Nanobody mutations against a DUF148 domain-containing protein

The target is a DUF148 domain-containing protein from Salipaludibacillus, and the binder is a nanobody.

Target: MSIWCALLLTVNILTPEVNAYSENTALYLFAEQDEESVEDLLQQESMKPHIDYYFELLISKHRPDLLEEWLEVERDREAIYKKIKAYSNDEYEKILKSISNEWYENHAKMHERLLAAVKERNNEKIKLSLGHLCSLKKTWNEEVKTIIKEL
Starting nanobody, numbered sequentially along the chain: QVQLQESGGGLVQAGGSLRLSCTTSGLQLGLYDLSWFRQAPGEEREFVGAIRATGGRTDYADSVKGRFTISRDNAKNTFYLQMNSLKTEDTAVYYCAAQLSPWFGFPKNLTYWGQGTQVTVSS

This is the structural model for those sequences.
């Protein structure tokens, strides 16, 4: 996939679609016999560096004041993910349930607002959406860190 | 402990309608892609339809498009399969399933299955 194709996909799929599977991809883990194409798997696995770099570029352009905080938030999130990957499913579910449905809904809504703002080329809405998104991601990290300490 | 339980199955005449429910406990339903599968005797389990955790997008197998509708009620920890214009070919055990949405980027995949409910469509 070319960088131009990846950037276009990232801009248009900053919502759930960026991390979402196709119909067959979403069902891969449900049915052992329903496999993603090798091409689909490679594209999804290779997309994370493109998506990460896209957000760094977007923040550098619209909210350079947030760049240091954004990188710290993402680094913290990756560290949390490495730690909880080894947890039992029960412990893992406790972490997932500890964060409110409201947070997850707001996170999805902010991604939708960012997508709409980018489509409109509305710089002020892009700036606001990036700020809200950074704050939401930071809040998630802090809440999960607290729960991890109690485990 | 996570549990998924189907209900609403039964016997219905061709052309009729039936609504299946999947009641969940032990998970935060809003984080999951939710799906229905079915399995007829002697056949492999096949995909019926799904609704994504975010955005509300639905996907359906071609054989049921326009006849079946999936919906979710996260507040009630329940999701549904509305089946209209039923055909004898729809006879199967129907299973609900929940898969932690990859959209959130969580490092661990989680998939849960219900026990199944029989749907029988008579001619």
């Amino acid at each position: 996939m070319s960088i131009w194709c990846a950037l276009l996909l990232t801009v248009n799929i900053l919502t759930p679609e960026v991390n979402a599977y196709s119909e067959n991809t979403a069902l891969y883990l449900f049915a052992e016999q329903d496999e993603e194409s090798v091409e689909d798997l490679l594209q999804q696995e290779s997309m994370k560096p493109h998506i990460d770099y896209y957000f760094e570029l977007l923040i550098s352009k619209h909210r350079p004041d947030l760049l240091e905080e954004w990188l710290e938030v993402e680094r913290d999130r990756e560290a949390i993910y490495k730690k909880i990957k080894a947890y039992s499913n029960d412990e893992y579910e406790k972490i997932l349930k500890s964060i409110s449905n409201e947070w997850y809904e707001n996170h999805a809504k902010m991604h939708e607002r960012l997508l709409a703002a980018v489509k409109e080329r509305n710089n002020e809405k892009i700036k606001l959406s990036l700020g809200h998104l950074c704050s939401l991601k930071k809040t998630w990290n802090e809440e999960v860190k607290t729960i991890i300490k109690e485990l | 402990q996570v549990q998924l339980q189907e209900s609403g199955g039964g016997l219905v005449q061709a052309g009729g309608s039936l609504r299946l429910s999947c009641t969940t406990s032990g998970l935060q339903l809003g984080l999951y892609d939710l799906s229905w599968f079915r399995q007829a005797p002697g056949e492999e389990r096949e995909f019926v339809g799904a609704i994504r955790a975010t955005g509300g997008r639905t996907d359906y197998a071609d054989s049921v498009k326009g006849r079946f509708t999936i919906s979710r009620d996260n507040a009630k920890n329940t999701f549904y399969l509305q089946m209209n214009s039923l055909k004898t070919e729809d006879t199967a055990v129907y299973y609900c399933a929940a898969q932690l949405s990859p959209w959130f980027g969580f490092p661990k995949n989680l998939t849960y299955w219900g026990q199944g409910t029989q749907v029988t469509v008579s001619s």

Every structure and every binding outcome below was computed with a model; none was measured in the laboratory.

The first variant carried F106->L in CDR3, the nanobody's third binding loop. In the starting design, the first parent, F106 packed against the target's Y81, L96, Y104 and W140. Carrying F106->L, the complex with the target was predicted to be about as stable as the parent, which was kept. L106 held on to L96 alone, but the backbone of neighboring G105 gained a hydrogen bond to Y81. Leucine is still hydrophobic, and that new bond may have offset the lost aromatic contacts.

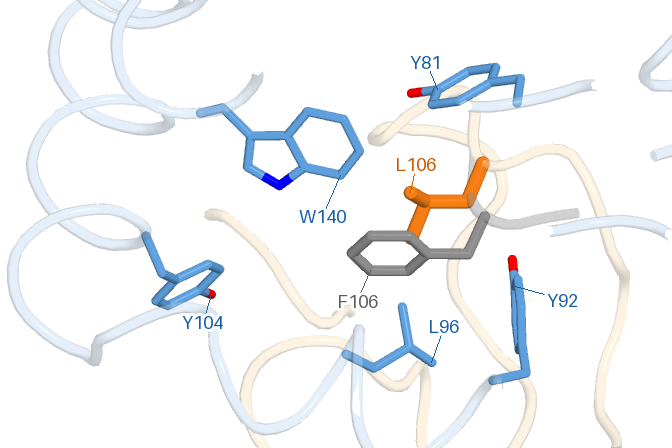
Close-up of F106->L, with the old side chain gray, the new one orange and target residues Y81, Y92, L96, Y104 and W140 blue. Dashes in these pictures mark polar contacts in a single prediction; some don't hold up in repeat predictions, and the text doesn't count them.

The next variant changed F104->N, also in CDR3. F104 packed on the target's Y104, an aromatic residue on a helix. The F104->N variant's affinity for the target was estimated to be lower than that of the parent, so the mutation was dropped. N104 only grazed Y104 and H107, and the loop lost P107's packing on K85 and K108's backbone hydrogen bond to Y92. Asparagine is small and polar, so it probably replaced the aromatic contact poorly.

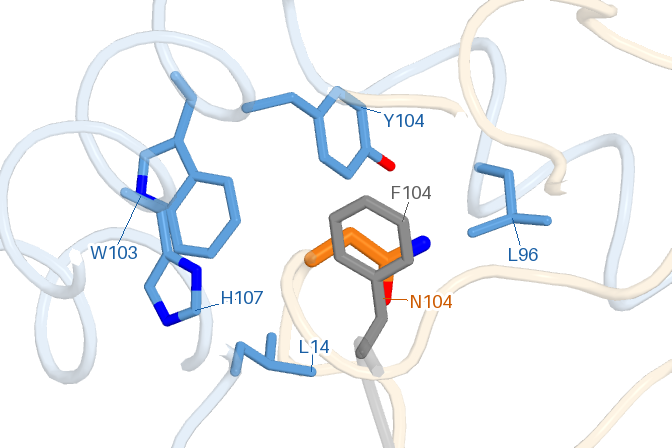
Close-up of F104->N beside target residues L14, L96, W103, Y104 and H107.

Two mutations came together next: S35->N, at the end of CDR1, and R52->D, in CDR2. S35 packed on the target's F30, while R52 had no steady contact. Versus the parent, S35->N/R52->D was predicted to bind worse, and neither mutation was kept. Neither N35 nor D52 settled against the target. The lost contact with F30 may have contributed, but the pair does not show which mutation did the harm.

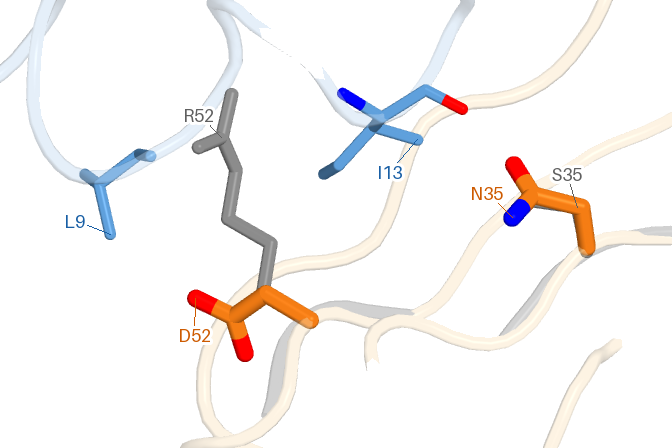
Close-up of S35->N and R52->D, with the old binder laid onto the new pose and target residues L9 and I13 drawn.

The fourth variant combined G26->S in CDR1 with A98->P and N109->R in CDR3. G26 lightly touched the target's E93 and K97; the other two residues made no steady contact. The effect of G26->S/A98->P/N109->R on binding, judged against the parent, was a predicted reduction, and the parent stayed. S26 brushed only K97, and P98 and R109 reached nothing steadily. The pose shifted: Q28 bonded to the backbone of K97, G55's backbone bonded to E112, and F104 packed on H107, but V2 and Y32 both lost E93 and W103 lost A108. Those losses may have outweighed the gains.

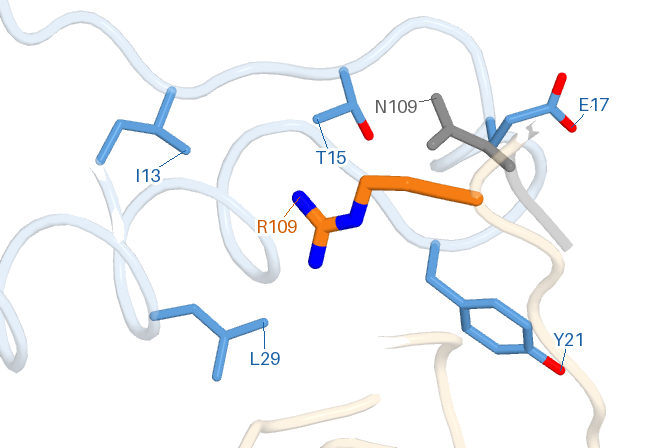
Close-up of N109->R with target residues I13, T15, E17, Y21 and L29.

W103->L/K108->R came next, both in CDR3. W103 packed on the target's H107, A108 and H111. K108's side chain bonded to the backbone of Y87 and to N89 and packed on Y92, while its backbone also bonded to Y92. With W103->L/K108->R introduced into the binder, binding to the target was predicted to stay about the same, so the parent was unchanged. L103 merely brushed H107. R108 kept both side-chain hydrogen bonds and the packing on Y92, as might be expected of another long, positively charged residue. Elsewhere, F106 gained Y92 and I95 but lost Y104, and Q28 lost its bond to I99.

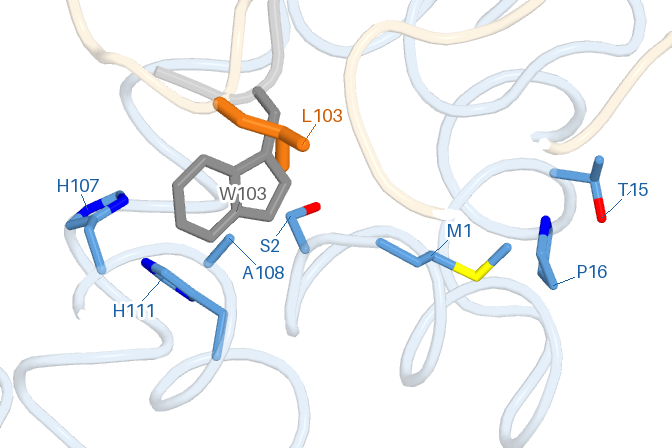
Close-up of W103->L with target residues M1, S2, T15, P16, H107, A108 and H111.

L110->H was tested alone. L110, late in CDR3, packed on the target's Y92 and E93. Carrying L110->H, the complex with the target was predicted to be less stable than the parent, and leucine was retained. The model could not place H110 reliably, so there are no new contacts to interpret. One possibility is that the more polar histidine was a poorer partner for Y92.

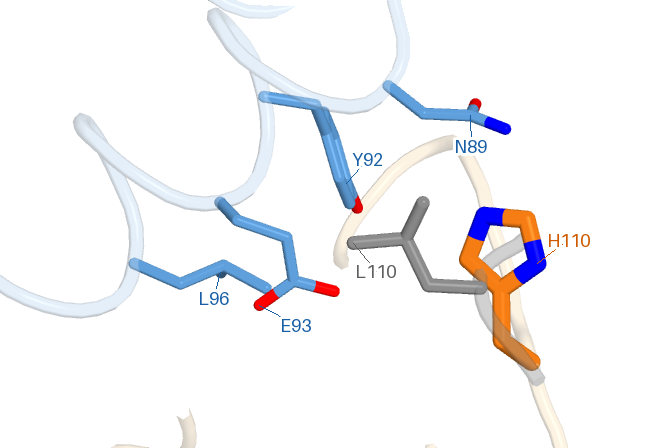
Close-up of L110->H with target residues N89, Y92, E93 and L96.

The seventh variant joined L31->H in CDR1 to G55->Y and D59->Y in CDR2. L31 packed on the target's L96 and Y104; G55 and D59 had no steady contact. The L31->H/G55->Y/D59->Y variant's affinity for the target was estimated to be lower than that of the parent, which went forward unchanged. Yet H31 kept both neighbors and added a hydrogen bond to Y104, and Y55 packed on H111; only Y59 found nothing. The shifted pose cost CDR3 several contacts: W103 with A108, F106 with Y104 and P107 with I84. Those losses may explain the result better than the new residues do.

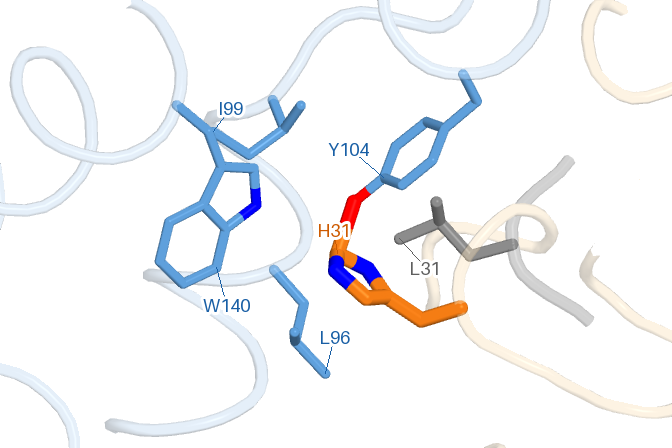
Close-up of L31->H with target residues L96, I99, Y104 and W140.

Next came S35->W/R52->Y/K108->H. In the parent, S35 packed on the target's F30, R52 was unattached, and K108 held the backbone of Y87, N89 and Y92. Versus the parent, S35->W/R52->Y/K108->H was predicted to bind far worse, and all three mutations were discarded. None of the new residues could be placed with confidence. Tryptophan is much bulkier than serine, and histidine is shorter than lysine and less reliably charged; either change could have hurt, but the combination does not separate them.

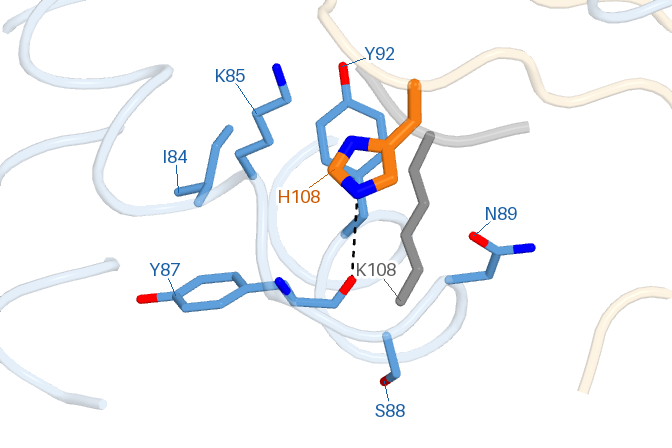
Close-up of K108->H with target residues I84, K85, Y87, S88, N89 and Y92.

D59->R in CDR2 was then combined with A98->L and L110->M in CDR3. D59 and A98 made no steady contact, while L110 packed on the target's Y92 and E93. The effect of D59->R/A98->L/L110->M on binding, judged against the parent, was predicted to be neutral, and the parent was kept. R59 formed a salt bridge with E32, as opposite charges can, and M110 kept Y92 and E93 while adding N89. L98 remained unattached. V2 and Y32 lost E93, so gains and losses may have roughly cancelled.

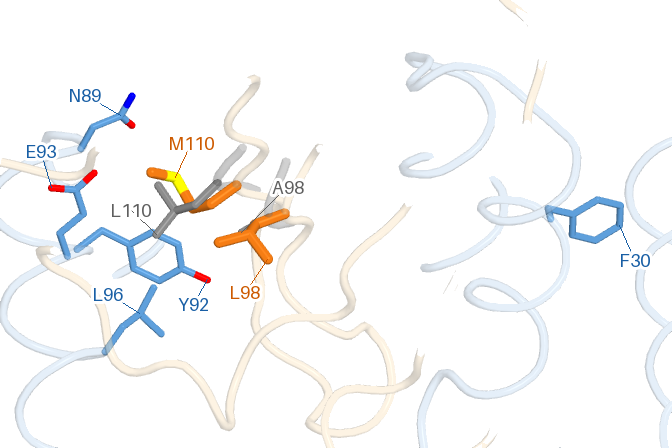
Close-up of L110->M and A98->L with target residues F30, N89, Y92, E93 and L96.

The tenth variant carried Q28->K in CDR1 with W103->F and F104->W in CDR3. Q28 bonded to the backbone of the target's I99 and packed on N101 and Y104; W103 lay against H107, A108 and H111, and F104 against Y104. With Q28->K/W103->F/F104->W introduced into the binder, binding to the target was predicted to improve, and this variant became the new parent. K28 bonded to N101 and packed on Y104, F103 kept H107 and A108, and W104 kept Y104. G26's backbone bonded to K97 and G105's to Y81, while F106 reached Y92. Both CDR3 positions stayed aromatic, which may have preserved their packing, but the credit belongs to the three mutations jointly.

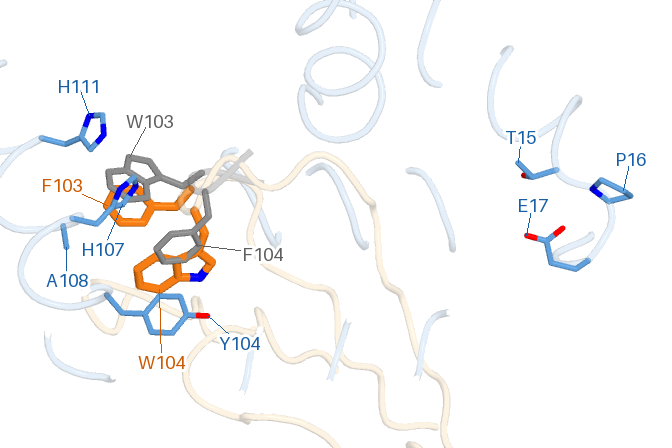
Close-up of W103->F and F104->W with target residues T15, P16, E17, Y104, H107, A108 and H111.

On this parent, F106->Y was tried. F106 now packed on the target's Y92, L96, I99, Y104 and W140. Carrying F106->Y, the complex with the target was predicted to be about as stable as the parent, so phenylalanine stayed. Y106 moved to E45, K48 and Y81, more polar surroundings that may suit its hydroxyl group. L100 gained Y92, and W104 gained a backbone hydrogen bond to Y92 and packing on the target's W103. Against that, F103 lost A108, G105 lost Y81 and K108 lost N89.

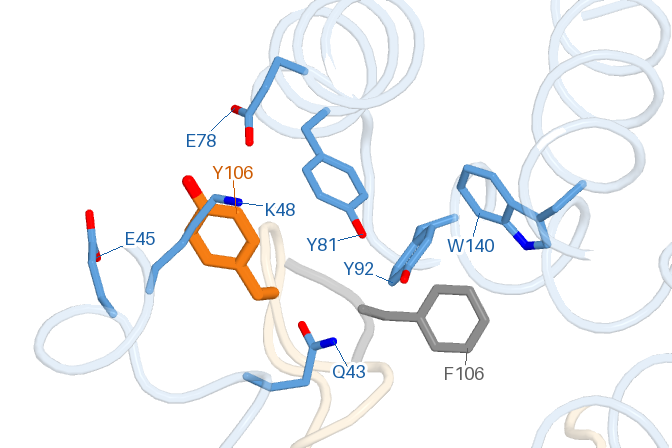
Close-up of F106->Y with target residues Q43, E45, K48, E78, Y81, Y92 and W140.

The following variant paired G30->M in CDR1 with R52->H in CDR2. Neither original residue had a steady contact. The G30->M/R52->H variant's affinity for the target was estimated to be higher than that of the parent, and it took over as parent. M30 packed on the target's N101 and Y104, while H52 only grazed S22. K28 also bonded to the backbone of I99, although G26 lost K97, F106 lost I99 and Y112 no longer packed on E93. Methionine's hydrophobic side chain, where glycine has none, plausibly helped, but the pair was not separated.

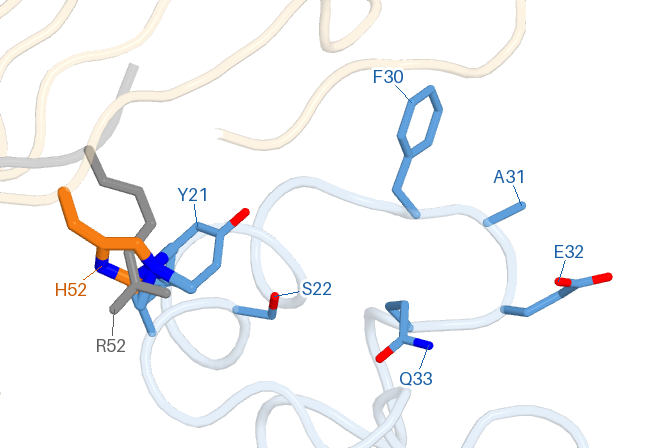
Close-up of R52->H with target residues Y21, S22, F30, A31, E32 and Q33.

F106->I returned to CDR3. F106 packed on the target's Y92, L96, Y104 and W140. Versus the parent, F106->I was predicted to bind better, and isoleucine was carried forward. I106 packed only on Y92; Y112 regained packing on E93, but K108 lost its hydrogen bond to N89. As a single mutation it earns the credit, though these contacts do not clearly show why.

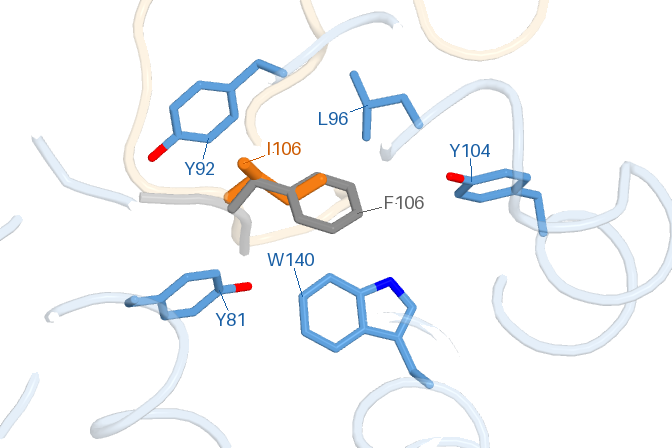
Close-up of F106->I with target residues Y81, Y92, L96, Y104 and W140.

L100->H was another single mutation in CDR3. L100 packed on the target's L96. The effect of L100->H on binding, judged against the parent, was a large predicted reduction, and leucine was kept. H100 touched Y92 and L96 only lightly, and F103 lost H107 and H111. The more polar histidine was probably a poor match for hydrophobic L96.

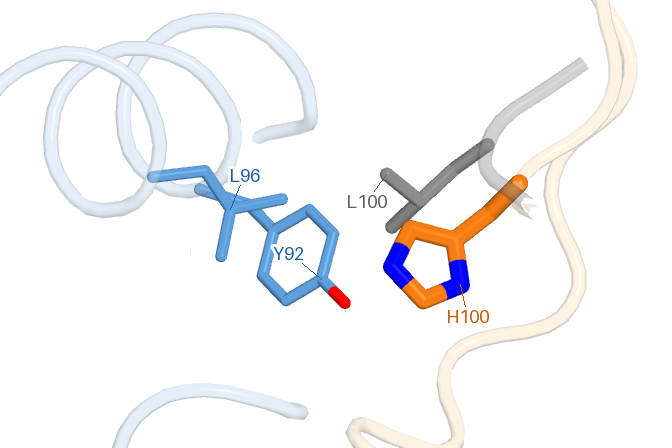
Close-up of L100->H with target residues Y92 and L96.

W104->Y/P107->F followed. W104 packed on the target's Y104, and P107 on Y81. With W104->Y/P107->F introduced into the binder, binding to the target was predicted to weaken, so both originals remained. Y104 of the binder still packed on Y104 of the target and added a backbone hydrogen bond to Y92. F107 packed on Y81, I84 and Y92, and L110 gained E93. The contacts, richer if anything, do not explain the decline.

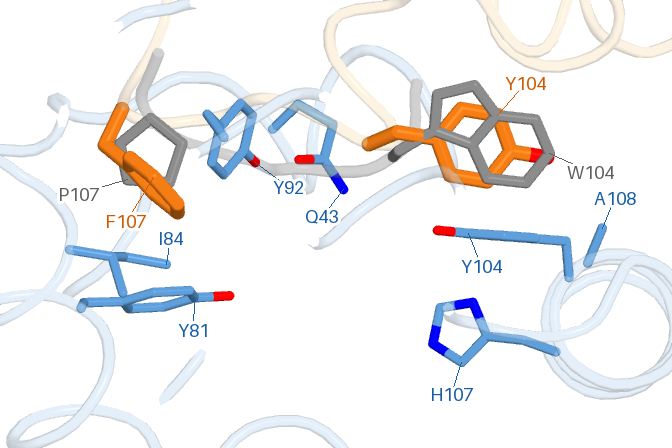
Close-up of W104->Y and P107->F with target residues Q43, Y81, I84, Y92, Y104, H107 and A108.

I106->Y tested tyrosine again in the newer background. I106 packed on the target's Y92. Carrying I106->Y, the complex with the target was predicted to be about as stable as the parent, and isoleucine stayed. Y106 moved to Q44, K48 and Y81. L100 gained Y92, and W104 gained a backbone hydrogen bond to Y92 and packing on the target's W103, but F103 lost A108 and Y112 lost its packing on E93. This looks like another exchange of contacts with little net effect.

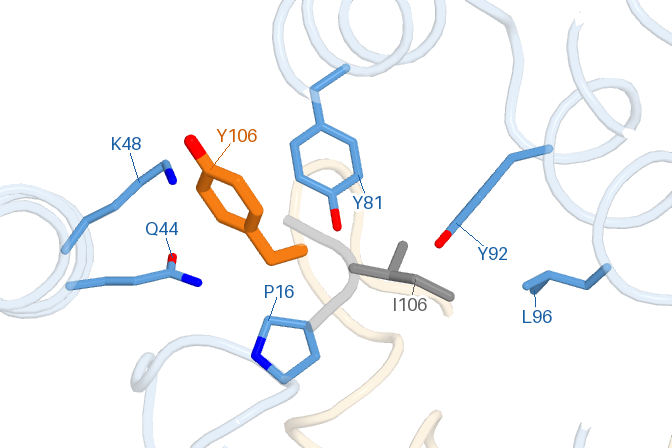
Close-up of I106->Y with target residues P16, Q44, K48, Y81, Y92 and L96.

The last variant joined D33->P in CDR1 to F103->L and T111->I in CDR3. D33 grazed the target's T25, T111 grazed E32, and F103 packed on H107, A108 and H111. The D33->P/F103->L/T111->I variant's affinity for the target was estimated to be far lower than that of the parent, which therefore stood. No new residue could be placed confidently. Proline restricts the backbone and could have disturbed CDR1, but the three mutations cannot be told apart.

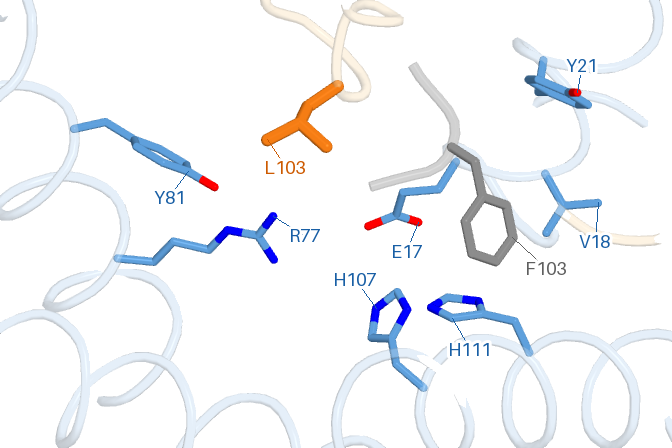
Close-up of F103->L, with the variant laid onto the earlier design's pose and target residues E17, V18, Y21, R77, Y81, H107 and H111 drawn.

The best design therefore carried Q28->K, G30->M, R52->H, W103->F, F104->W and F106->I, and was predicted to bind far better than the starting nanobody.

Final nanobody: QVQLQESGGGLVQAGGSLRLSCTTSGLKLMLYDLSWFRQAPGEEREFVGAIHATGGRTDYADSVKGRFTISRDNAKNTFYLQMNSLKTEDTAVYYCAAQLSPFWGIPKNLTYWGQGTQVTVSS

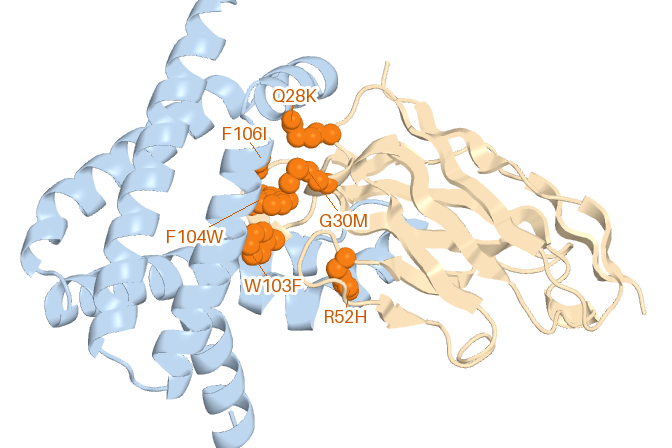
The whole final complex, with the target pale blue, the binder pale orange and the side chains that differ from the start shown as orange spheres.

For this target, the predictions favor a hydrophobic and aromatic CDR3 supported by CDR1. Position 100 favors leucine against L96, and histidine there was costly. Position 104 favors a large aromatic against the target's Y104: asparagine did worse, while tryptophan belonged to an improved combination. Position 110 favors a hydrophobic side chain near Y92; methionine was tolerated in a combination, histidine was not. Position 106 is more permissive: leucine and tyrosine were neutral, and isoleucine gave the gain. At 103, phenylalanine sits well against H107, A108 and H111, but the evidence on leucine is mixed and comes only from combinations.

At 108, a long, positively charged side chain keeps the bonds near Y87; histidine appeared only in a much weaker combination. In CDR1, lysine at 28 and methionine at 30 reach N101 and Y104, though both arrived with other mutations. Leucine at 31 packs on L96 and Y104. The predictions advise caution with changes at S35 and with proline at 33, although neither was tested alone. Finally, a new contact is not a gain in itself: several variants added one while the shifted pose gave up others.